Scientist: The target is an HTH hxlR-type domain-containing protein from the Bacteroidota/Chlorobiota group: MENNLNPAHCPAMDTIALIGGRWKVVILHVLSKHARRFGEISVRVPSISRKVLTEQLKELEADGLISRKQYNELPRKVEYALTEYGESLCPLLAYIAAWTKESVHTRLN

The starting antibody Fv is: VH: QITLKESGPTLVKPTQTLTLTCTFSGFSLNPYGGLISWIRQPPGKALEWLALIHGFGIELNNPSLKSRLTVTKDTSKNQVVLTMTNMDPVDTATYYCARVRWSSGFAYWGQGTLVTVSS VL: DIQMTQSPSSLSTSVGDRVTITCRASQGIERALAWYQQKPGKAPKLLIYEASKLQSGVASRFSGSGSGTDFTFTISSLQPEDVATYFCQQGYEYPPTFGQGTKLEIK

Backbone model:
């Protein structure tokens, strides 16, 4: 990485600031499978309240990682999906998951 | 208009290393998006996904082949390069590059290039 | 890896007939399934993604349905230009995997 603009700054911390916290990685993972309605996300993210999910989705959308798609059919359908930018994180998240599975499995079993 | 084109040798001897180049236009492999996969199809058989590369150069390989595969990019030339070591006659296939939308399948394919592995 | 099994392996039918092809995944893949058409010597063409969504520029006689493990691809009225091999692909987890294909012919 070329960046000397912030010499005390670790670029990985920018990624953590973007997708960190309790919920965003799980939401991104859930959406990596296919586009989903709000309720479909909600049931797949453990212990998230409706209010918190709404806030997380707004933040992810504002950061350009997801988009809302509205379809012309009845009843009216609205889905959330990864943007191309959001999709660019999928290989990275796959690497993180693989590393964690290996190290957590070894440590706890 | 999104286009992809594969180039490289059409005949390779067993044990040699195959190098294929995917040249694309109509999009960029930049930090904001663009995933390119390599996919092959042996004659008369099912397609097999080989690998993908991300605009940052992060690659994900098919576990069954990962020791033999390397994918690199040259952003200045709009190219992605597949390297596959220790070629064998069973690797004879048409090799495609394709632009990936993670959840939407492979909508944009190159024309493919047949690579024959024989003495 | 998730295995994709198609049925039938080949199919011969008449112009105007309804064609049905099925695809079964070895585990649940929700709606992460695509259908492709491939003619000899050509790259695959994406027809359907997310099990039922029609790709842009694809004729409306093509459709898909299903979720979980069982999926169906339908051509409502077969046209002569639809002679091809059709196959499914799961995009639920890496590596993405493909069905062996169904060869479609006209009687």
């Amino acid at each position: 990485m070329e960046n000397n603009l912030n010499p005390a700054h670790c670029p990985a911390m920018d990624t953590i600031a973007l997708i960190g916290g309790r919920w965003k990685v799980v939401i991104l993972h859930v959406l990596s499978k296919h586009a989903r309605r709000f309720g479909e996300i909600s049931v797949r993210v453990p212990s998230i309240s409706r209010k918190v999910l709404t806030e997380q989705l707004k933040e992810l959308e504002a950061d350009g990682l997801i988009s809302r798609k509205q379809y012309n059919e009845l009843p009216r359908k609205v889905e959330y999906a990864l943007t191309e930018y959001g999709e660019s994180l999928c290989p990275l998240l796959a690497y993180i998951a693989a590393w964690t599975k290996e190290s957590v499995h070894t440590r706890l079993n | 208009q999104i286009t992809l084109k594969e180039s490289g040798p059409t005949l390779v001897k067993p044990t040699q290393t195959l190098t294929l180049t995917c040249t694309f236009s109509g999009f960029s492999l930049n930090p904001y998006g663009g995933l390119i996969s390599w996919i092959r199809q042996p004659p008369g058989k099912a397609l097999e996904w080989l690998a993908l590369i991300h605009g940052f150069g992060i690659e994900l390989n098919n576990p069954s082949l990962k020791s033999r595969l390397t994918v690199t990019k040259d952003t200045s030339k709009n190219q992605v390069v597949l390297t596959m070591t220790n070629m064998d006659p069973v690797d004879t296939a048409t090799y495609y590059c394709a632009r990936v939308r993670w959840s939407s399948g492979f909508a944009y394919w190159g024309q493919g290039t047949l690579v024959t592995v024989s003495s | 890896d998730i295995q994709m099994t198609q049925s039938p392996s080949s199919l011969s039918t008449s112009v105007g007939d309804r064609v049905t092809i099925t695809c079964r995944a070895s585990q649940g893949i929700e709606r992460a399934l695509a259908w492709y058409q491939q003619k000899p010597g050509k790259a695959p063409k994406l027809l359907i993604y997310e099990a039922s969504k029609l790709q842009s520029g694809v004729a409306s006689r093509f459709s898909g349905s299903g979720s979980g493990t069982d999926f169906t691809f339908t051509i409502s009225s077969l046209q002569p230009e639809d002679v091809a091999t059709y196959f499914c692909q799961q995009g639920y987890e890496y590596p993405p995997t493909f069905g062996q294909g169904t060869k479609l012919e006209i009687k």

How does it sit?

Colleague: All structures and outcomes here are a model's predictions, plausible but untested. H: and L: mark the heavy and light chains, each numbered sequentially; unprefixed residues are the target's. The heavy loops cover the helix from Glu84 to Pro91, with H:Arg99 and H:Arg101 pairing with Glu84 and Glu87. The light loops meet Lys33 through Arg36, plus Glu40, Arg44 and Glu79. This is our working design until a variant outscores it.

Scientist: What happens in the first round, L:lysine 53 to glycine?

Colleague: This CDR-L2 lysine forms a salt bridge with Glu79. The variant scores below the working design. Its pose is uncertain, but glycine cannot pair with the acid, which probably matters.

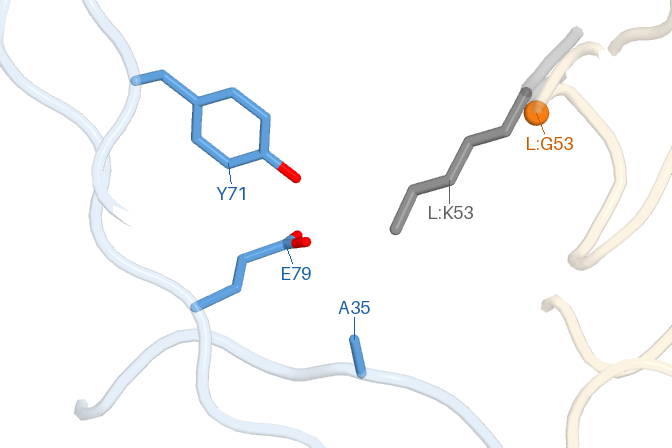
L:lysine 53 to glycine near Tyr71 and Glu79, with the old side chain gray, the new orange and target residues blue. In every panel, a dashed line is a polar contact in that particular model; the text follows the consensus of the predictions, so the two can differ.

Scientist: And L:glycine 91 to glutamate with L:glutamate 93 to aspartate?

Colleague: In CDR-L3, L:Gly91 has no lasting contact and L:Glu93 grazes Lys33. Predicted binding is far weaker, with no reliable pose. A charged side chain replacing glycine might disturb the loop, though neither edit is isolated.

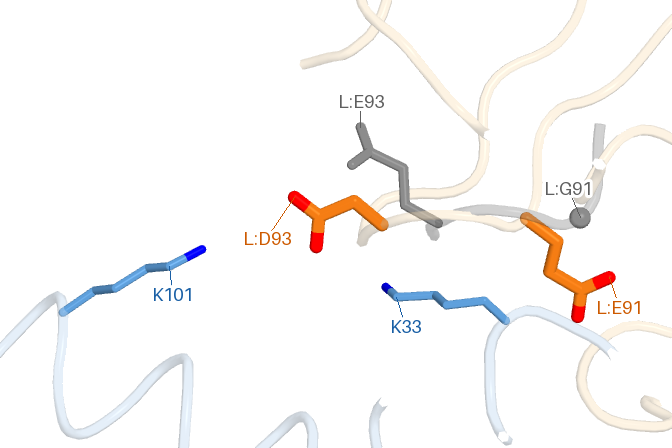
L:glycine 91 to glutamate and L:glutamate 93 to aspartate, with Lys33 and Lys101.

Scientist: What about H:tyrosine 32 to methionine plus H:serine 103 to aspartate?

Colleague: H:Tyr32 in CDR-H1 lies against Tyr85, their backbones hydrogen-bonded. H:Ser103 in CDR-H3 brushes Ser32 through His34, and Glu87. The pair badly underperforms in silico and cannot be placed confidently. Repulsion between the aspartate and Glu87 is one possible cause.

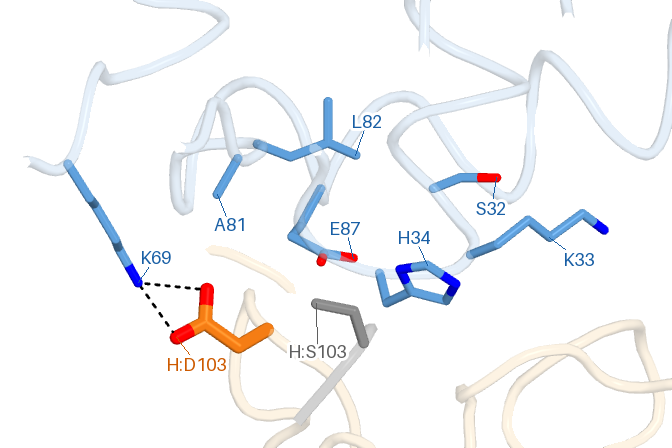
H:serine 103 to aspartate, with Ser32, Lys33, His34 and Glu87.

Scientist: How does L:arginine 31 to histidine fare?

Colleague: This CDR-L1 arginine rests on His34, hydrogen-bonds to it and to the Ala35 backbone, and pairs with Glu40. Histidine is far inferior by the score. No clear pose emerges; presumably the shorter, mostly neutral ring cannot sustain that network.

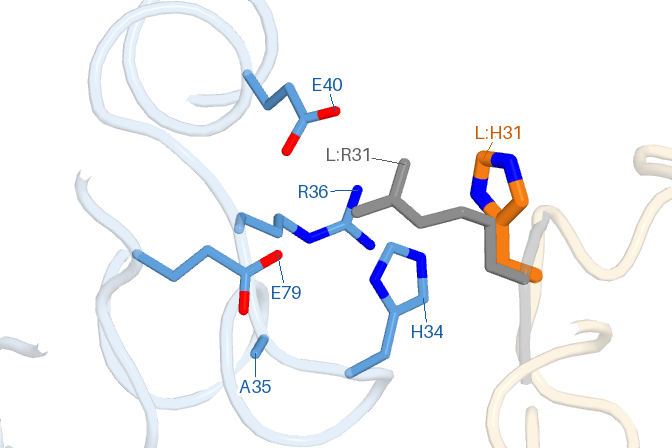
L:arginine 31 to histidine, with His34, Ala35 and Glu40.

Scientist: And H:glutamate 59 to phenylalanine?

Colleague: The glutamate, in CDR-H2, only skims Tyr95. The score is about unchanged, so the working design stays. The ring finds no steady partner, suggesting this side chain contributes little.

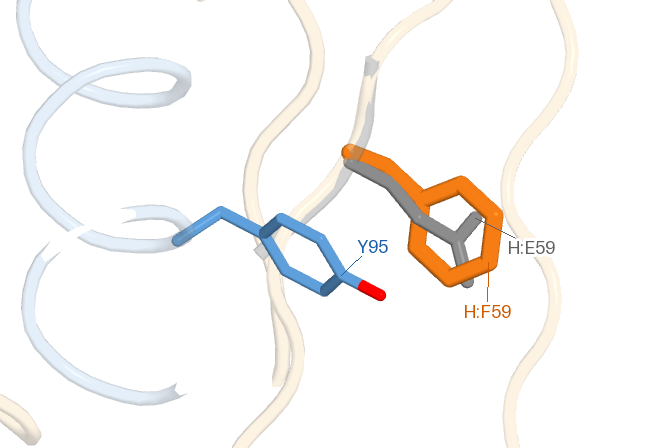
H:glutamate 59 to phenylalanine, with Tyr95.

Scientist: What of L:glutamate 30 to tyrosine with L:glutamate 50 to threonine?

Colleague: L:Glu30 forms salt bridges with Arg36 and Arg44. L:Glu50 touches His34 and hydrogen-bonds to the Ala35 backbone, though it lies near the similarly charged Glu79. The variant scores far below the working design and lacks a dependable pose. Losing those attractions may outweigh any relief from repulsion.

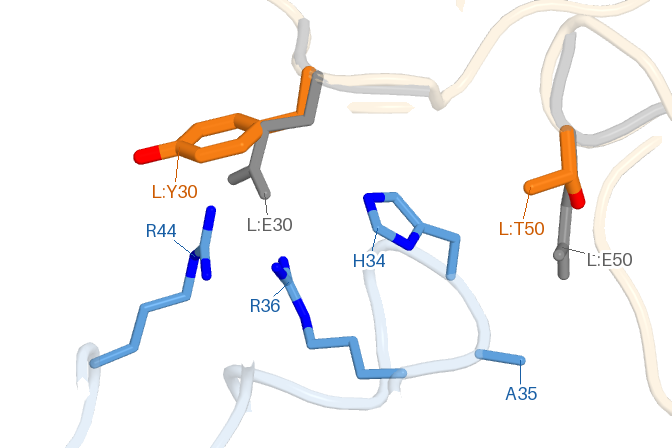
L:glutamate 30 to tyrosine and L:glutamate 50 to threonine, overlaid on the earlier pose, with His34, Ala35, Arg36 and Arg44.

Scientist: Next, H:glycine 34 to leucine?

Colleague: This CDR-H1 glycine has no consistent target contact. Predicted binding is about the same, and glycine stays. Leucine gains no hold either, while H:Arg101 stops packing against Glu84.

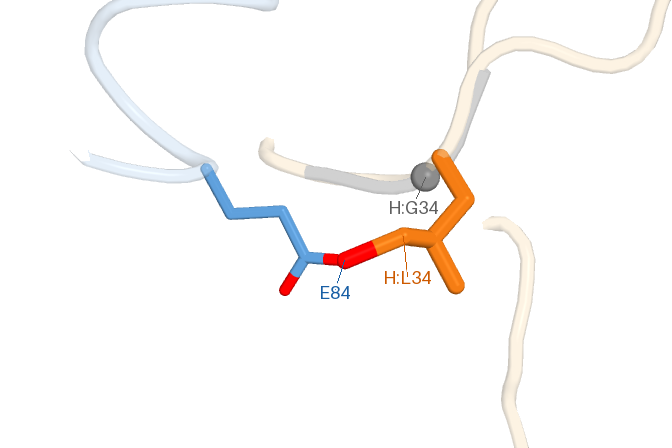
H:glycine 34 to leucine, with Glu84.

Scientist: And H:histidine 54 to asparagine?

Colleague: The CDR-H2 histidine sits against Ser88 and hydrogen-bonds to its backbone. Asparagine outperforms it in silico and joins the working design. It keeps those contacts, while H:Leu35 gains Pro91 and H:Leu60 gains Ala94 and Tyr95. H:Arg101 lets go of Glu87, and H:Trp102 of Ser32. The smaller polar side chain may let the heavy loops settle along the helix.

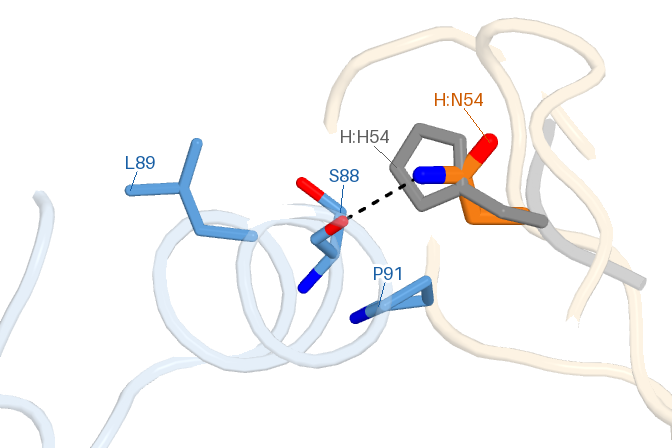
H:histidine 54 to asparagine, with Ser88, Leu89 and Pro91.

Scientist: What does H:leucine 35 to phenylalanine do?

Colleague: This CDR-H1 leucine lies against Glu87 and Pro91. Phenylalanine is inferior by the score. It touches the same residues, and H:Arg101 engages Glu87 and the Leu82 backbone, but H:Asn54 loses its packing with Ser88 and H:Trp102 with Thr83. The extra bulk may displace its neighbours.

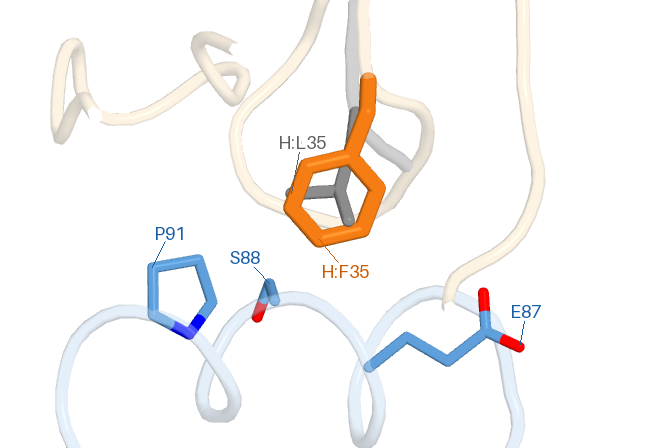
H:leucine 35 to phenylalanine, with Glu87, Ser88 and Pro91.

Scientist: How about H:tyrosine 32 to glycine with H:glutamate 59 to glutamine?

Colleague: Their backbones hydrogen-bond to Tyr85 and Tyr95 respectively, and H:Tyr32 also leans on Tyr85. The variant scores about level and is not adopted. The packing disappears but the backbone bonds survive, so these side chains seem dispensable.

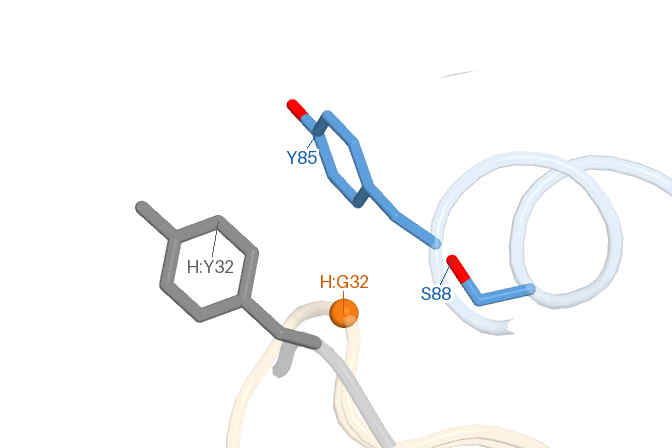
H:tyrosine 32 to glycine, with Tyr85 and Ser88.

Scientist: And H:tryptophan 102 to phenylalanine with L:arginine 31 to asparagine?

Colleague: The CDR-H3 tryptophan covers Ala81 through Glu84, plus Glu87, which its backbone also hydrogen-bonds. L:Arg31 holds His34, Ala35 and Glu40. Predicted binding becomes much weaker. Phenylalanine merely grazes Glu87 and asparagine keeps only the His34 packing, although H:Asn54 gains Pro91. Both replacements probably lack reach; their shares cannot be separated.

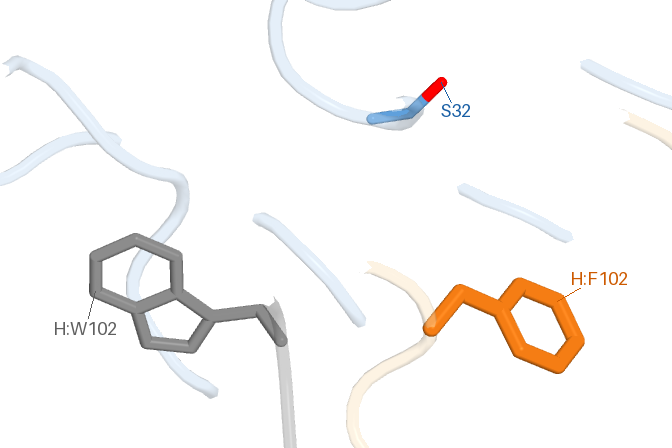
H:tryptophan 102 to phenylalanine near Ser32, with the old binder overlaid on the new pose.

Scientist: What about H:glycine 34 to asparagine?

Colleague: The glycine now just brushes Glu84. This variant underperforms in silico. Asparagine brushes it too; H:Arg101 regains Glu87, and H:Trp102 trades Thr83 for Ser32 and Cys90. The contacts don't explain the drop, and leucine's earlier neutrality argues against size alone.

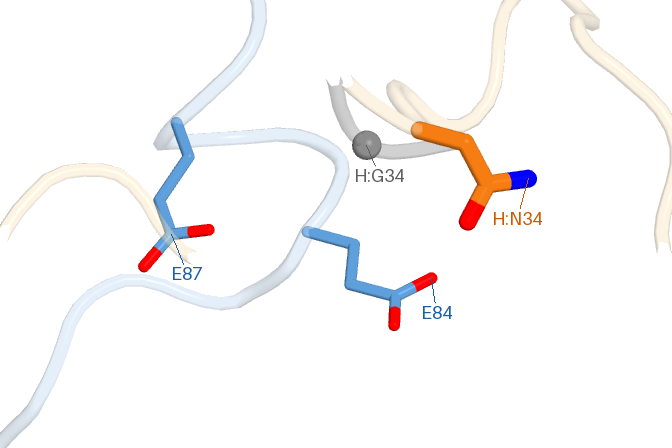
H:glycine 34 to asparagine, with Glu84 and Glu87.

Scientist: And the round with L:tyrosine 92 to glutamate?

Colleague: This CDR-L3 tyrosine lies along Lys33 and hydrogen-bonds to it through its own backbone. Glutamate scores below it, despite keeping those contacts and adding a salt bridge. Perhaps a ring covers lysine's hydrocarbon stem better, and the charge pair fails to repay the cost of shedding water.

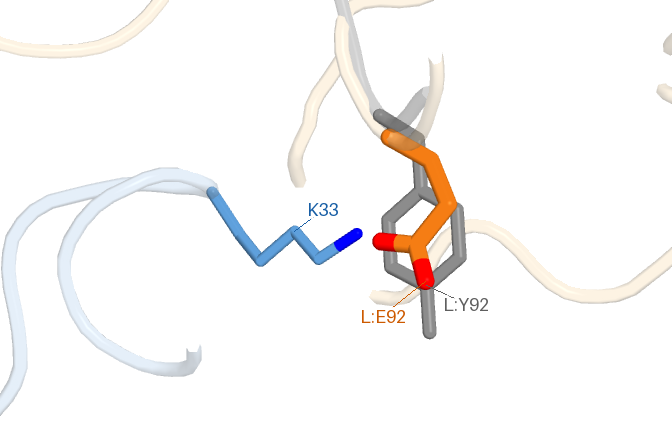
L:tyrosine 92 to glutamate, with Lys33.

Scientist: What of H:tyrosine 32 to histidine with H:serine 103 to proline?

Colleague: The tyrosine still packs and bonds with Tyr85; the serine skims Ala35. The score hardly moves, so neither edit is kept. Histidine retains the packing without the backbone bond, and proline meets Ser32 and His34, while H:Leu60 loses Pro91 and H:Trp102 loses Thr83. Gains and losses may cancel.

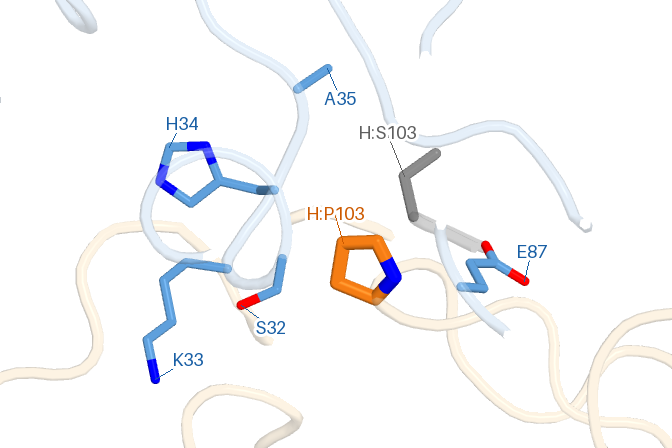
H:serine 103 to proline, with Ser32, His34 and Ala35.

Scientist: Then H:isoleucine 58 to valine with L:arginine 31 to phenylalanine?

Colleague: H:Ile58 in CDR-H2 touches Tyr95, and L:Arg31 holds His34, Ala35 and Glu40. Predicted binding is weaker. Valine still reaches Tyr95, but phenylalanine offers only packing against His34. H:Arg101 gains Leu82 and Glu87, while H:Trp102 leaves Thr83. The lost charge and hydrogen bonds of L:Arg31 are the likeliest cause, consistent with its other replacements.

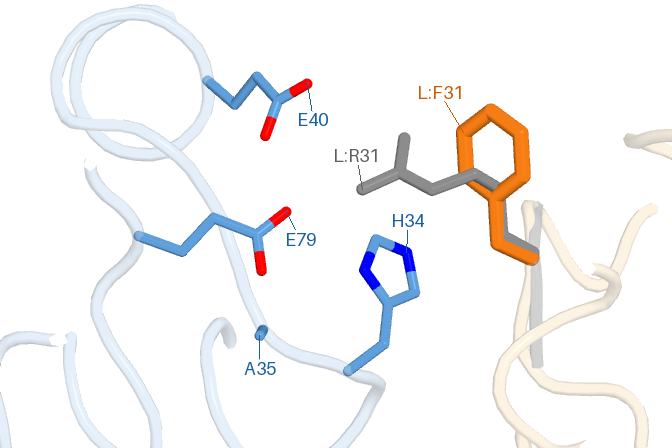
L:arginine 31 to phenylalanine, with His34, Ala35 and Glu40.

Scientist: How about H:phenylalanine 56 to serine with H:alanine 107 to histidine?

Colleague: H:Phe56 in CDR-H2 rests on Tyr85; H:Ala107 in CDR-H3 has no stable contact. The pair is superior by the score, and both enter the working design. Neither new residue holds the target steadily. H:Arg101 gains the Leu82 backbone and the Glu87 salt bridge, while packing lapses between H:Leu35 and Pro91, H:Asn54 and Ser88, and H:Trp102 and Thr83. The benefit may be indirect, but similar shifts accompany poorer variants, so the contacts don't explain it, and neither edit earns sole credit.

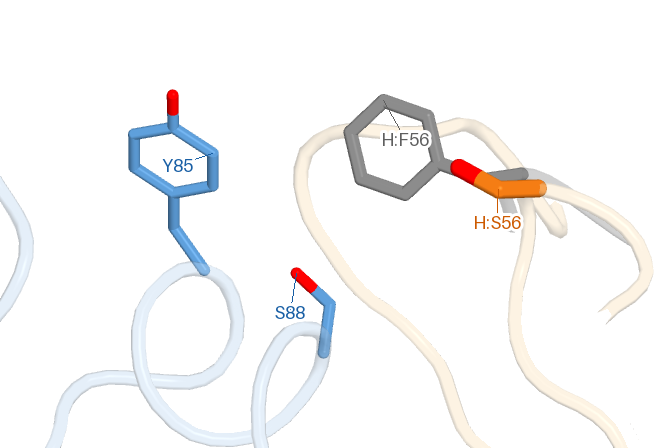
H:phenylalanine 56 to serine, with Tyr85 and Ser88.

Scientist: And H:leucine 60 to tyrosine?

Colleague: This CDR-H2 leucine sits against Ala94 and Tyr95. Tyrosine scores below it. The ring additionally reaches Pro91, while H:Ser103 swaps its Lys33 packing for hydrogen bonds to Glu87. A larger, more polar group may fit this nonpolar patch less comfortably.

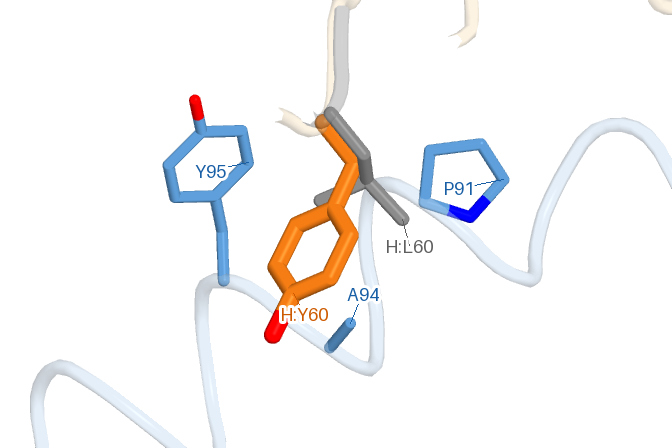
H:leucine 60 to tyrosine, with Pro91, Ala94 and Tyr95.

Scientist: Which design ranks highest?

Colleague: The one combining H:histidine 54 to asparagine, H:phenylalanine 56 to serine and H:alanine 107 to histidine. It scores far above the start, with a confidently predicted interface: VH: QITLKESGPTLVKPTQTLTLTCTFSGFSLNPYGGLISWIRQPPGKALEWLALINGSGIELNNPSLKSRLTVTKDTSKNQVVLTMTNMDPVDTATYYCARVRWSSGFHYWGQGTLVTVSS VL: DIQMTQSPSSLSTSVGDRVTITCRASQGIERALAWYQQKPGKAPKLLIYEASKLQSGVASRFSGSGSGTDFTFTISSLQPEDVATYFCQQGYEYPPTFGQGTKLEIK

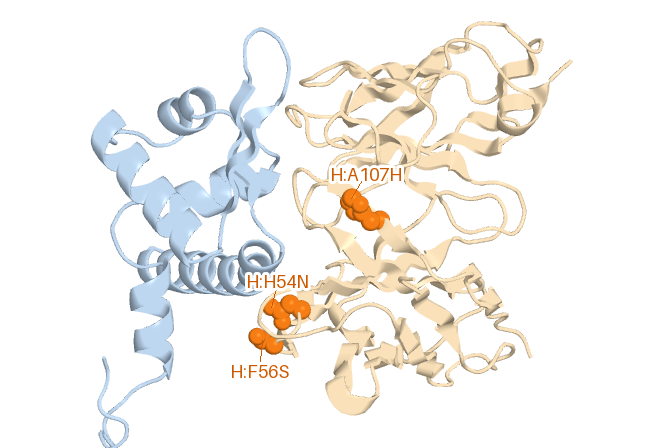
The whole final complex, target pale blue and binder pale orange, with side chains that differ from the start as orange spheres.

Scientist: So what does this target want from a binder?

Colleague: On the light chain, the predictions favor complementary charges: L:Arg31 reaching Glu40 while bonding to His34 and Ala35, L:Lys53 facing Glu79, and probably L:Glu30 facing Arg36 and Arg44. Against Lys33, though, they prefer aromatic L:Tyr92 to an acid.

On the heavy chain, they favor compact, polar H:Asn54 at Ser88, leucines over aromatics at H:Leu35 and H:Leu60, and H:Ser56 together with H:His107. The broad ring of H:Trp102 probably matters at Glu87, Cys90 and Pro91. H:Arg99 and H:Arg101 meet the helix's acids, though no edit tests them, while H:Tyr32 and H:Glu59 bond through their backbones and tolerate some substitution.

The predictions argue against removing the light chain's matched charges and, less certainly, against acids at H:Ser103 or L:Gly91. Extra contacts alone do not ensure stronger predicted binding.